# Minibinder design against a bacterial dTDP-4-dehydrorhamnose 3,5-epimerase

The binder covers an exposed strand edge and a neighboring loop on a bacterial dTDP-4-dehydrorhamnose 3,5-epimerase. All structures and binding effects described here are computed, and none has been measured.

Target sequence: MKFTHLEIQGLVLVELKLFGDARGFFVERFHEARFAEAGLPTHFAQDNHSRSAPGVLRGLHYQHTPPQGKLVGCIRGRIWDVAVDVRAGSKTYGQHYGVELSDMNGKLLWIPPGFAHGFCVLGTESADVLYKVTNPYNPPGEGGIKWDDAELAVAWPLAELPGGKPTISARDEKGMAFATYKANPVAW

Starting binder, 63 residues: DRYIIGFSSPVPEADTEEEVREAMRELLEKAKKIVEKYGDRVESVRMYEREKYVVVKIAVRDR

In silico complex, binder last:
């Protein structure tokens, strides 16, 4: 298990060791002592599992009350996972990081509180996302920023989606502009 | 295999290439620092205008 602290302070790429042979593989996805050694949380309040069809895009989401950190992985299929720094005063405020997470590449992304999160499903199969959160889900404490906000300019790999465009919920299409977020930012 | 670091800045209201370049100095310095940090792991640096923003995307090989 390898931990890489990324350019945007607080993001950590976790690379898992898959143990495989002709029958399949085994992988440790969370290890308390190794997470503690890397400076990551060891207490998670809730696990979430979603399944999304090819070309589905979800995000950009955050929870401010209570704040959530997220340990994101893909246990079936492939996603492009995105974190956007929404911490007012950060030297990387408004910057984003994108990476492929898949059932084959053994990658997880640790996203601390203060980031907006989203992903889109790559390829022709559905994707299963399994993620741990540091505080329970609370719908009144959520916020959303538009996935295609022109200022954030998130590098979604749209050409890799069926028909070159994502499938997005009405709620996520109505995410706020980043300019609106900046006018009254969350105090993290 | 790779990941993307991305950011943008508003298109400056300037009439010459020199004025645009000066107004965008902070964006270019940020990109330069990232390129210097990763060295030959940088696969591409893309800079382009979209809507009212100049966008930077830096692809970095994860090895």
């Amino acid at each position: 298990m390898k931990f890489t602290h990324l350019e945007i302070q607080g993001l950590v790429l976790v690379e898992l060791k898959l143990f495989g042979d002709a029958r399949g593989f085994f992988v440790e996805r969370f290890h308390e002592a190794r997470f503690a050694e890397a400076g990551l949380p060891t207490h998670f309040a809730q696990d979430n599992h979603s399944r999304s069809a090819p070309g589905v895009l979800r995000g950009l989401h955050y929870q401010h009350t209570p704040p959530q950190g997220k340990l994101v992985g893909c246990i079936r299929g492939r996603i492009w996972d995105v974190a956007v720094d929404v911490r007012a005063g950060s030297k990387t405020y408004g910057q984003h990081y994108g990476v492929e997470l898949s059932d084959m590449n053994g990658k997880l992304l640790w996203i601390p509180p203060g980031f907006a999160h989203g992903f889109c499903v790559l390829g022709t199969e559905s994707a299963d996302v399994l993620y741990k959160v540091t505080n329970p889900y609370n719908p009144p404490g959520e916020g959303g920023i538009k996935w295609d906000d022109a200022e954030l300019a998130v590098a979604w790999p749209l050409a890799e989606l069926p028909g070159g465009k994502p499938t997005i919920s009405a709620r996520d299409e109505k995410g706020m502009a980043f300019a609106t977020y900046k006018a009254n930012p969350v105090a993290w | 295999d790779r990941y993307i670091i991305g950011f943008s800045s508003p298109v400056p209201e300037a009439d010459t290439e020199e004025e645009v370049r000066e107004a965008m100095r902070e964006l270019l310095e940020k990109a330069k620092k990232i390129v210097e940090k990763y060295g030959d792991r940088v696969e591409s640096v893309r800079m382009y205008e979209r809507e009212k923003y100049v966008v930077v995307k830096i692809a970095v090989r994860d090895r």

The binder's first strand pairs with the target's strand through backbone hydrogen bonds, from binder Ile4 and Gly6 to target Gly98 and His96. Its third strand lies against the target loop around Ala150 to Ala155. Each step modifies the incumbent, the best design so far, and is judged against it.

## 1. Tyrosine 53 to phenylalanine

On a quick pass, tyrosine 53 to phenylalanine seems to help predicted binding. Both rings, on the binder's third strand, rest against target Ala150 and Glu151, so the contacts alone do not explain the gain. Phenylalanine may keep the useful nonpolar surface while shedding a hydroxyl that is costly to take out of water. This design becomes the incumbent.

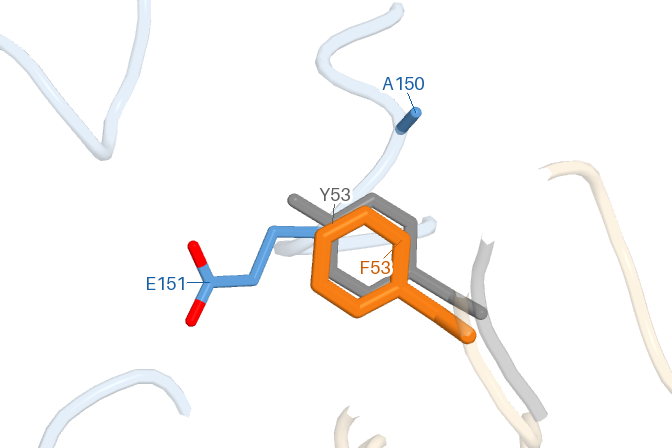
Tyrosine 53 to phenylalanine beside target Ala150 and Glu151, with the old side chain gray, the new one orange and target residues blue. Each close-up shows one of several predicted models, with close polar atoms joined by dashes; the description keeps to bonds found in a majority of the models.

## 2. Glycine 6 to serine, phenylalanine 53 to tyrosine, alanine 59 to leucine

Following these three substitutions, predicted binding is greatly reduced, and the binder has no reliable placement on the target. In the incumbent, Gly6 hydrogen-bonds to target His96, Phe53 meets the target loop, and Ala59 has no consistent target contact. A side chain at position 6 might crowd the paired strands, but no substitution can be blamed individually. All are discarded.

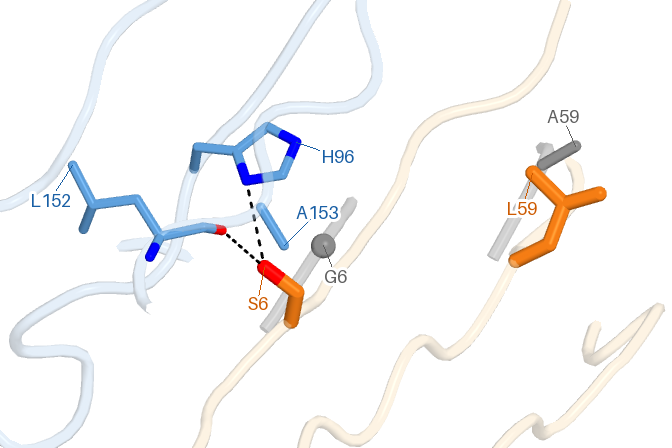
Glycine 6 to serine and alanine 59 to leucine, with target His96, Leu152 and Ala153.

## 3. Isoleucine 4 to valine

Carrying isoleucine 4 to valine, the binder is expected to attach about as firmly as before. Valine keeps the contact with target Trp80 and the backbone bond to Gly98, but no longer reaches Ala155. That extra reach appears dispensable. The incumbent stands.

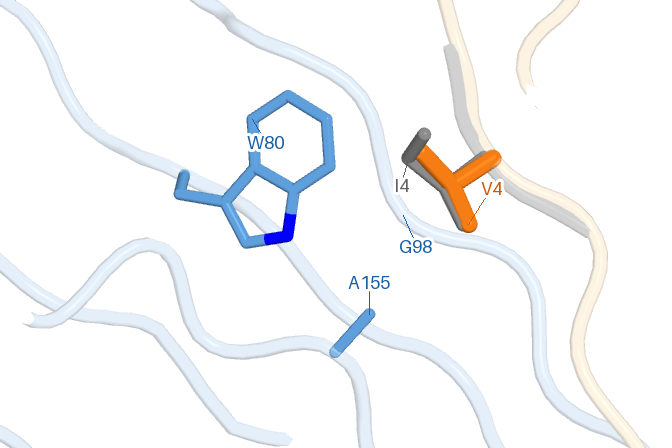
Isoleucine 4 to valine, with target Trp80, Gly98 and Ala155.

## 4. Valine 11 to asparagine

The binder bearing valine 11 to asparagine is predicted to engage the target far less tightly than the incumbent does. Neither residue at this loop position touches the target consistently, and binder Arg50 even gains a contact with target Ala150. The contacts do not explain the loss; valine may support the binder's own fold. Val11 stays.

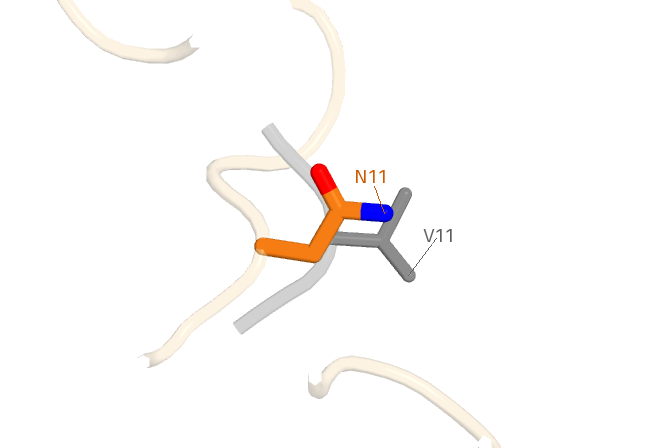
Valine 11 to asparagine, with no target residue near enough to draw.

## 5. Aspartate 1 to serine

Aspartate 1 to serine renders the binder neither noticeably more nor less potent in predicted binding. The terminal aspartate hydrogen-bonds to target Asn105 and forms a salt bridge with Lys107, but also sits near the like-charged Glu100. Serine only grazes Lys107. Lost attraction and relieved repulsion may roughly cancel, and the incumbent is kept.

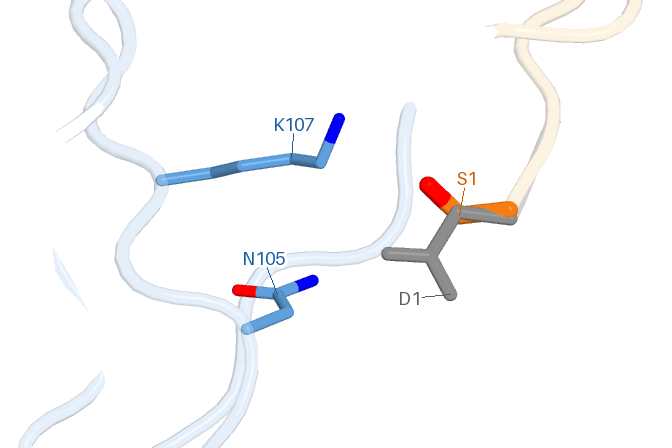
Aspartate 1 to serine, with target Asn105 and Lys107.

## 6. Phenylalanine 53 to glutamate

The model here is phenylalanine 53 to glutamate, and it appears to impair binding severely. The ring that covered target Ala150 and Glu151 is gone, and no dependable bound arrangement emerges. A carboxylate probably suits neither the alanine's methyl group nor the nearby negative charge. Phe53 stays.

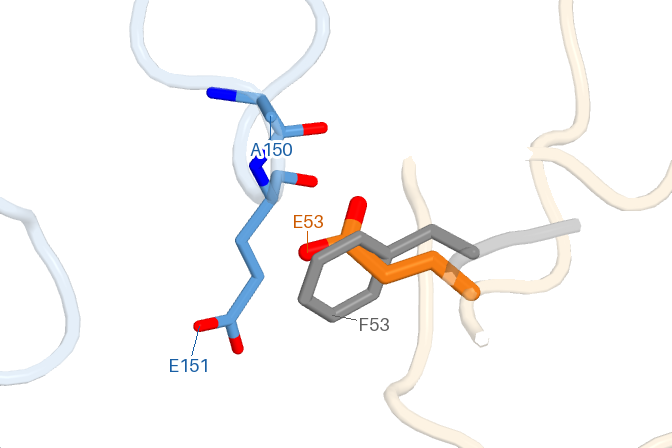
Phenylalanine 53 to glutamate, with target Ala150 and Glu151.

## 7. Glutamate 13 to lysine, phenylalanine 53 to tyrosine, aspartate 62 to glutamate

At first look, these three substitutions seem to hurt predicted binding. Binder position 13 has no stable target contact either way, Tyr53 still meets target Ala150 and Glu151, and Glu62 preserves the salt bridge to target Lys107. Restoring tyrosine reverses step 1 and could account for the decline, though the other two may contribute. None is kept.

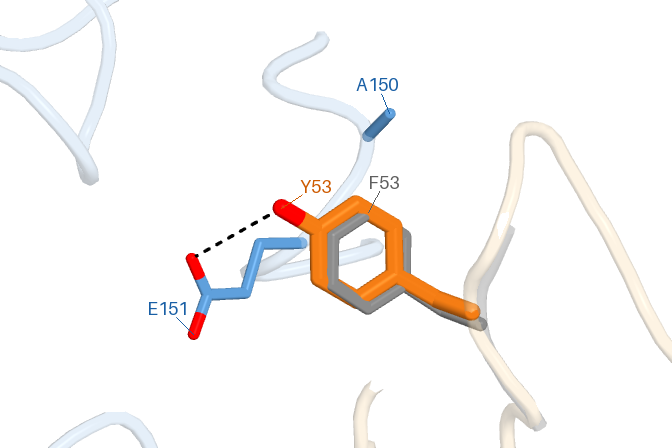
Phenylalanine 53 to tyrosine, with target Ala150 and Glu151.

## 8. Tyrosine 3 to phenylalanine, valine 56 to alanine, aspartate 62 to serine

Following these three substitutions, computed binding is enhanced. Phe3, on the first strand, lies against target Tyr97 and Val99 as tyrosine did. Ser62 trades the salt bridge with target Lys107 for a hydrogen bond, and position 56 remains without a consistent target contact.

Elsewhere, binder Lys57 now touches target Ala153 and hydrogen-bonds to its backbone, while binder Glu51 leaves target Ala150. A less polar ring may suit the Tyr97 and Val99 patch, but the credit cannot be divided. All three enter the new incumbent.

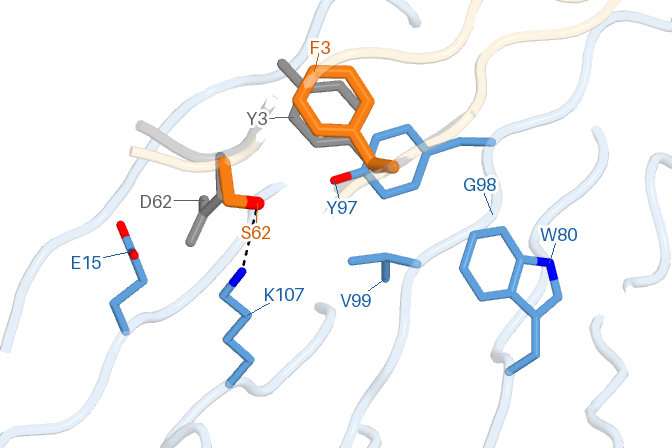
Tyrosine 3 to phenylalanine and aspartate 62 to serine, with target Glu15, Trp80, Tyr97, Gly98, Val99 and Lys107.

## 9. Phenylalanine 3 to serine

With phenylalanine 3 to serine, the binder is expected to attach much less firmly. Serine still touches target Tyr97 and Val99 but offers little nonpolar surface. Binder Ile5 also loses target Glu7, and binder Lys57 loses target Ala153, suggesting that the ring helps seat the wider interface. Phe3 stays.

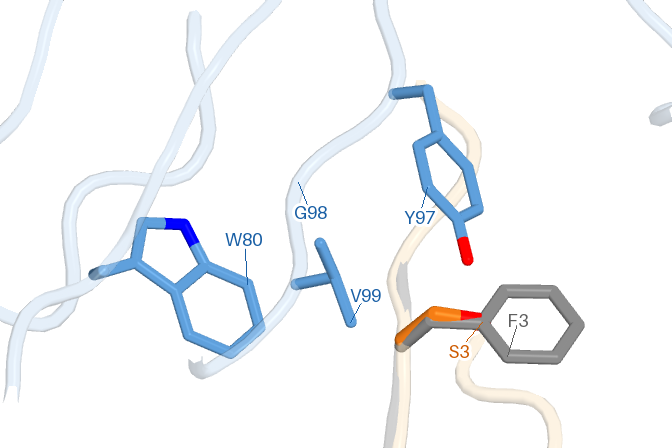
Phenylalanine 3 to serine, with target Trp80, Tyr97, Gly98 and Val99.

## 10. Isoleucine 4 to leucine, phenylalanine 53 to isoleucine, lysine 57 to asparagine

The binder bearing these three substitutions is predicted to engage the target about as tightly as the incumbent does. Leu4 adds target His96 to the existing contacts, and Ile53 still covers target Ala150 and Glu151. Asn57 loses the hydrogen bond to target Ala153 and only brushes that region. Binder Arg2, Pro10 and Lys37 pick up target Trp80, Glu151 and Glu7, respectively. Gains may offset losses, and the incumbent stands.

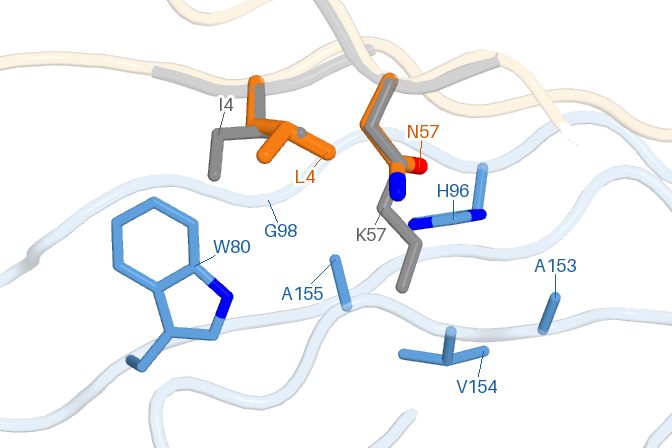
Isoleucine 4 to leucine and lysine 57 to asparagine, with target Trp80, His96, Gly98, Ala153, Val154 and Ala155.

## 11. Isoleucine 4 to valine

Isoleucine 4 to valine, now on the updated incumbent, leaves predicted binding potency essentially unchanged. As in step 3, the shorter side chain gives up target Ala155 while Trp80 and Gly98 stay engaged. Ile4 is retained.

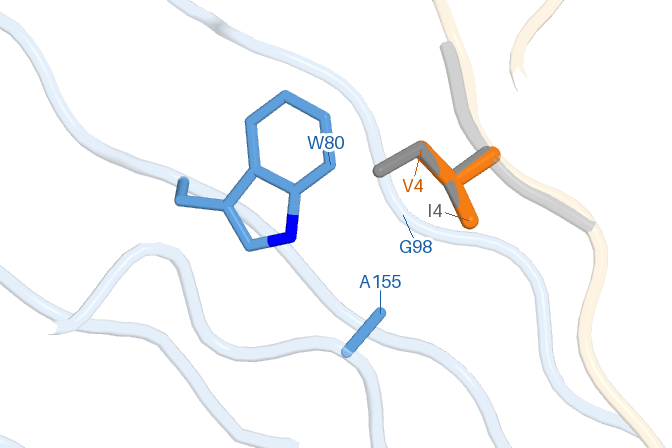
Isoleucine 4 to valine beside target Trp80, Gly98 and Ala155.

## 12. Aspartate 1 to tyrosine

Here aspartate 1 to tyrosine is modeled, and it appears to impair binding. The ring rests against target Leu13, Val99 and Lys107, replacing the polar bonds to Asn105 and Lys107. Binder Ser62 also loses its hydrogen bond to that lysine. Since serine at position 1 was tolerated in an earlier design, the ring's bulk may matter more than the missing charge. Asp1 stays.

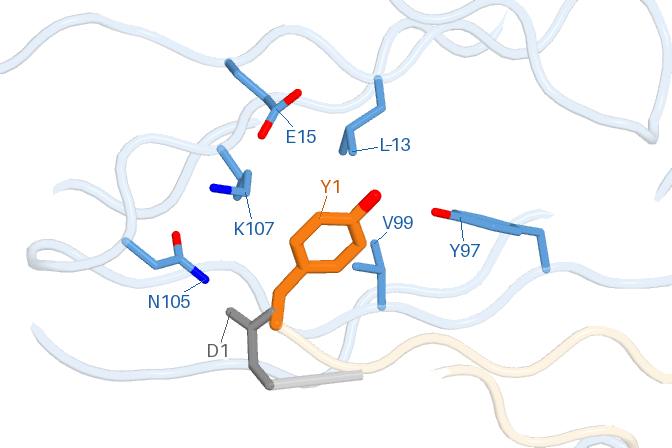
Aspartate 1 to tyrosine, with target Leu13, Glu15, Tyr97, Val99, Asn105 and Lys107.

## 13. Lysine 57 to histidine

On a quick pass, lysine 57 to histidine seems to help predicted binding. This third-strand residue keeps the hydrogen bond to target Ala153's backbone and the contact with Ala155, though it no longer packs against Ala153. Binder Arg50 gains a hydrogen bond to target Asp148's backbone, and binder Glu51 returns to target Ala150. The compact, less flexible histidine may let the binder settle better along the loop. This design becomes the incumbent.

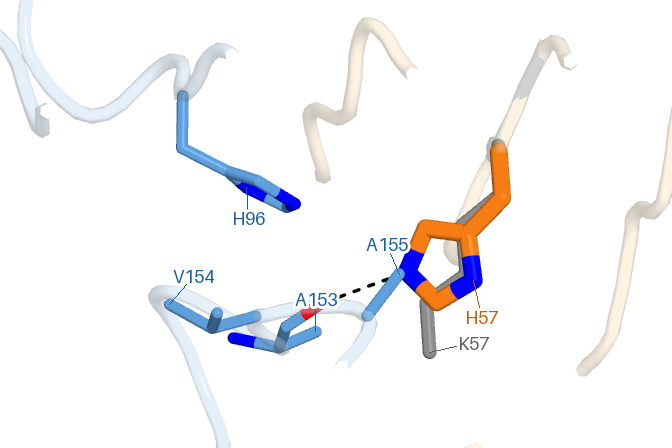
Lysine 57 to histidine, with target His96, Ala153, Val154 and Ala155.

## 14. Isoleucine 4 to valine

Following isoleucine 4 to valine, computed binding is practically unaltered. The contact with target Ala155 again disappears while those with Trp80 and Gly98 persist. A new hydrogen bond from binder Tyr38 to target Glu7 brings no clear net benefit. The incumbent stands.

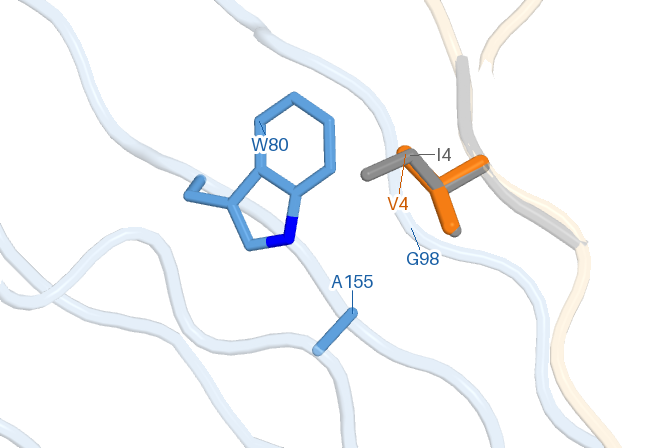
Isoleucine 4 to valine near target Trp80, Gly98 and Ala155.

## 15. Proline 12 to glutamate

Carrying proline 12 to glutamate, the binder is expected to attach with about equal firmness. Neither residue makes a lasting target contact. This loop position apparently accepts a polar replacement more readily than neighboring Val11 does. Pro12 is retained.

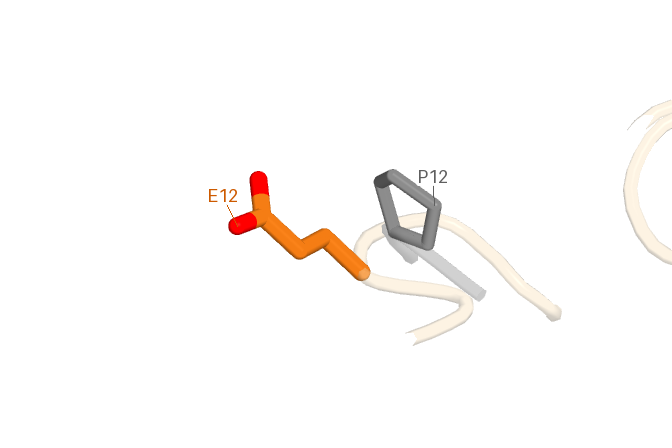
Proline 12 to glutamate, with no target residue within drawing range.

## The resulting design

The best design is the one from step 13, which differs from the start by Phe3, Phe53, Ala56, His57 and Ser62. It is predicted to bind far better than the starting binder, with a confidently modeled interface.

Final sequence: DRFIIGFSSPVPEADTEEEVREAMRELLEKAKKIVEKYGDRVESVRMYEREKFVVAHIAVRSR

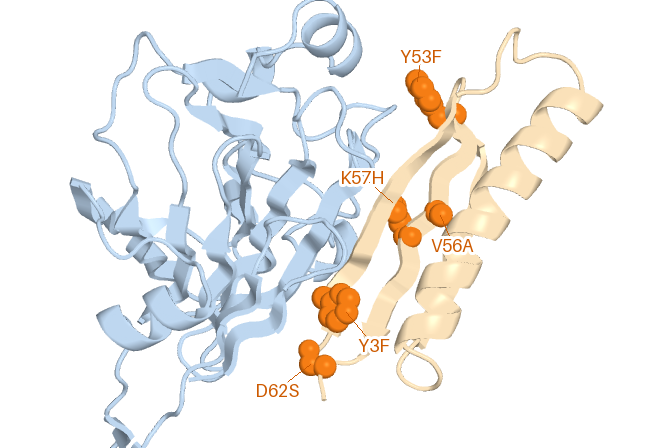
The final complex, with the target pale blue, the binder pale orange and side chains that differ from the start as orange spheres.

## What this target wants

The predictions favor a binder strand paired with target His96 and Gly98, carrying an aromatic ring at position 3 against target Tyr97 and Val99. Binder position 4 takes a branched nonpolar side chain beside target Trp80, with isoleucine and valine performing alike.

Along the target loop, they favor phenylalanine at binder position 53 over Ala150 and Glu151, although isoleucine is tolerated in combination. Histidine is preferred to lysine at position 57, bonding to the backbone of target Ala153. Small polar residues at binder positions 1 and 62 suit target Lys107, and salt bridges there appear optional.

The predictions disfavor serine at binder position 3, glutamate or tyrosine at 53, tyrosine at 1, and asparagine at 11, even though that last position lies off the interface. Keeping binder Gly6 is prudent, but its replacement is tested only alongside other substitutions.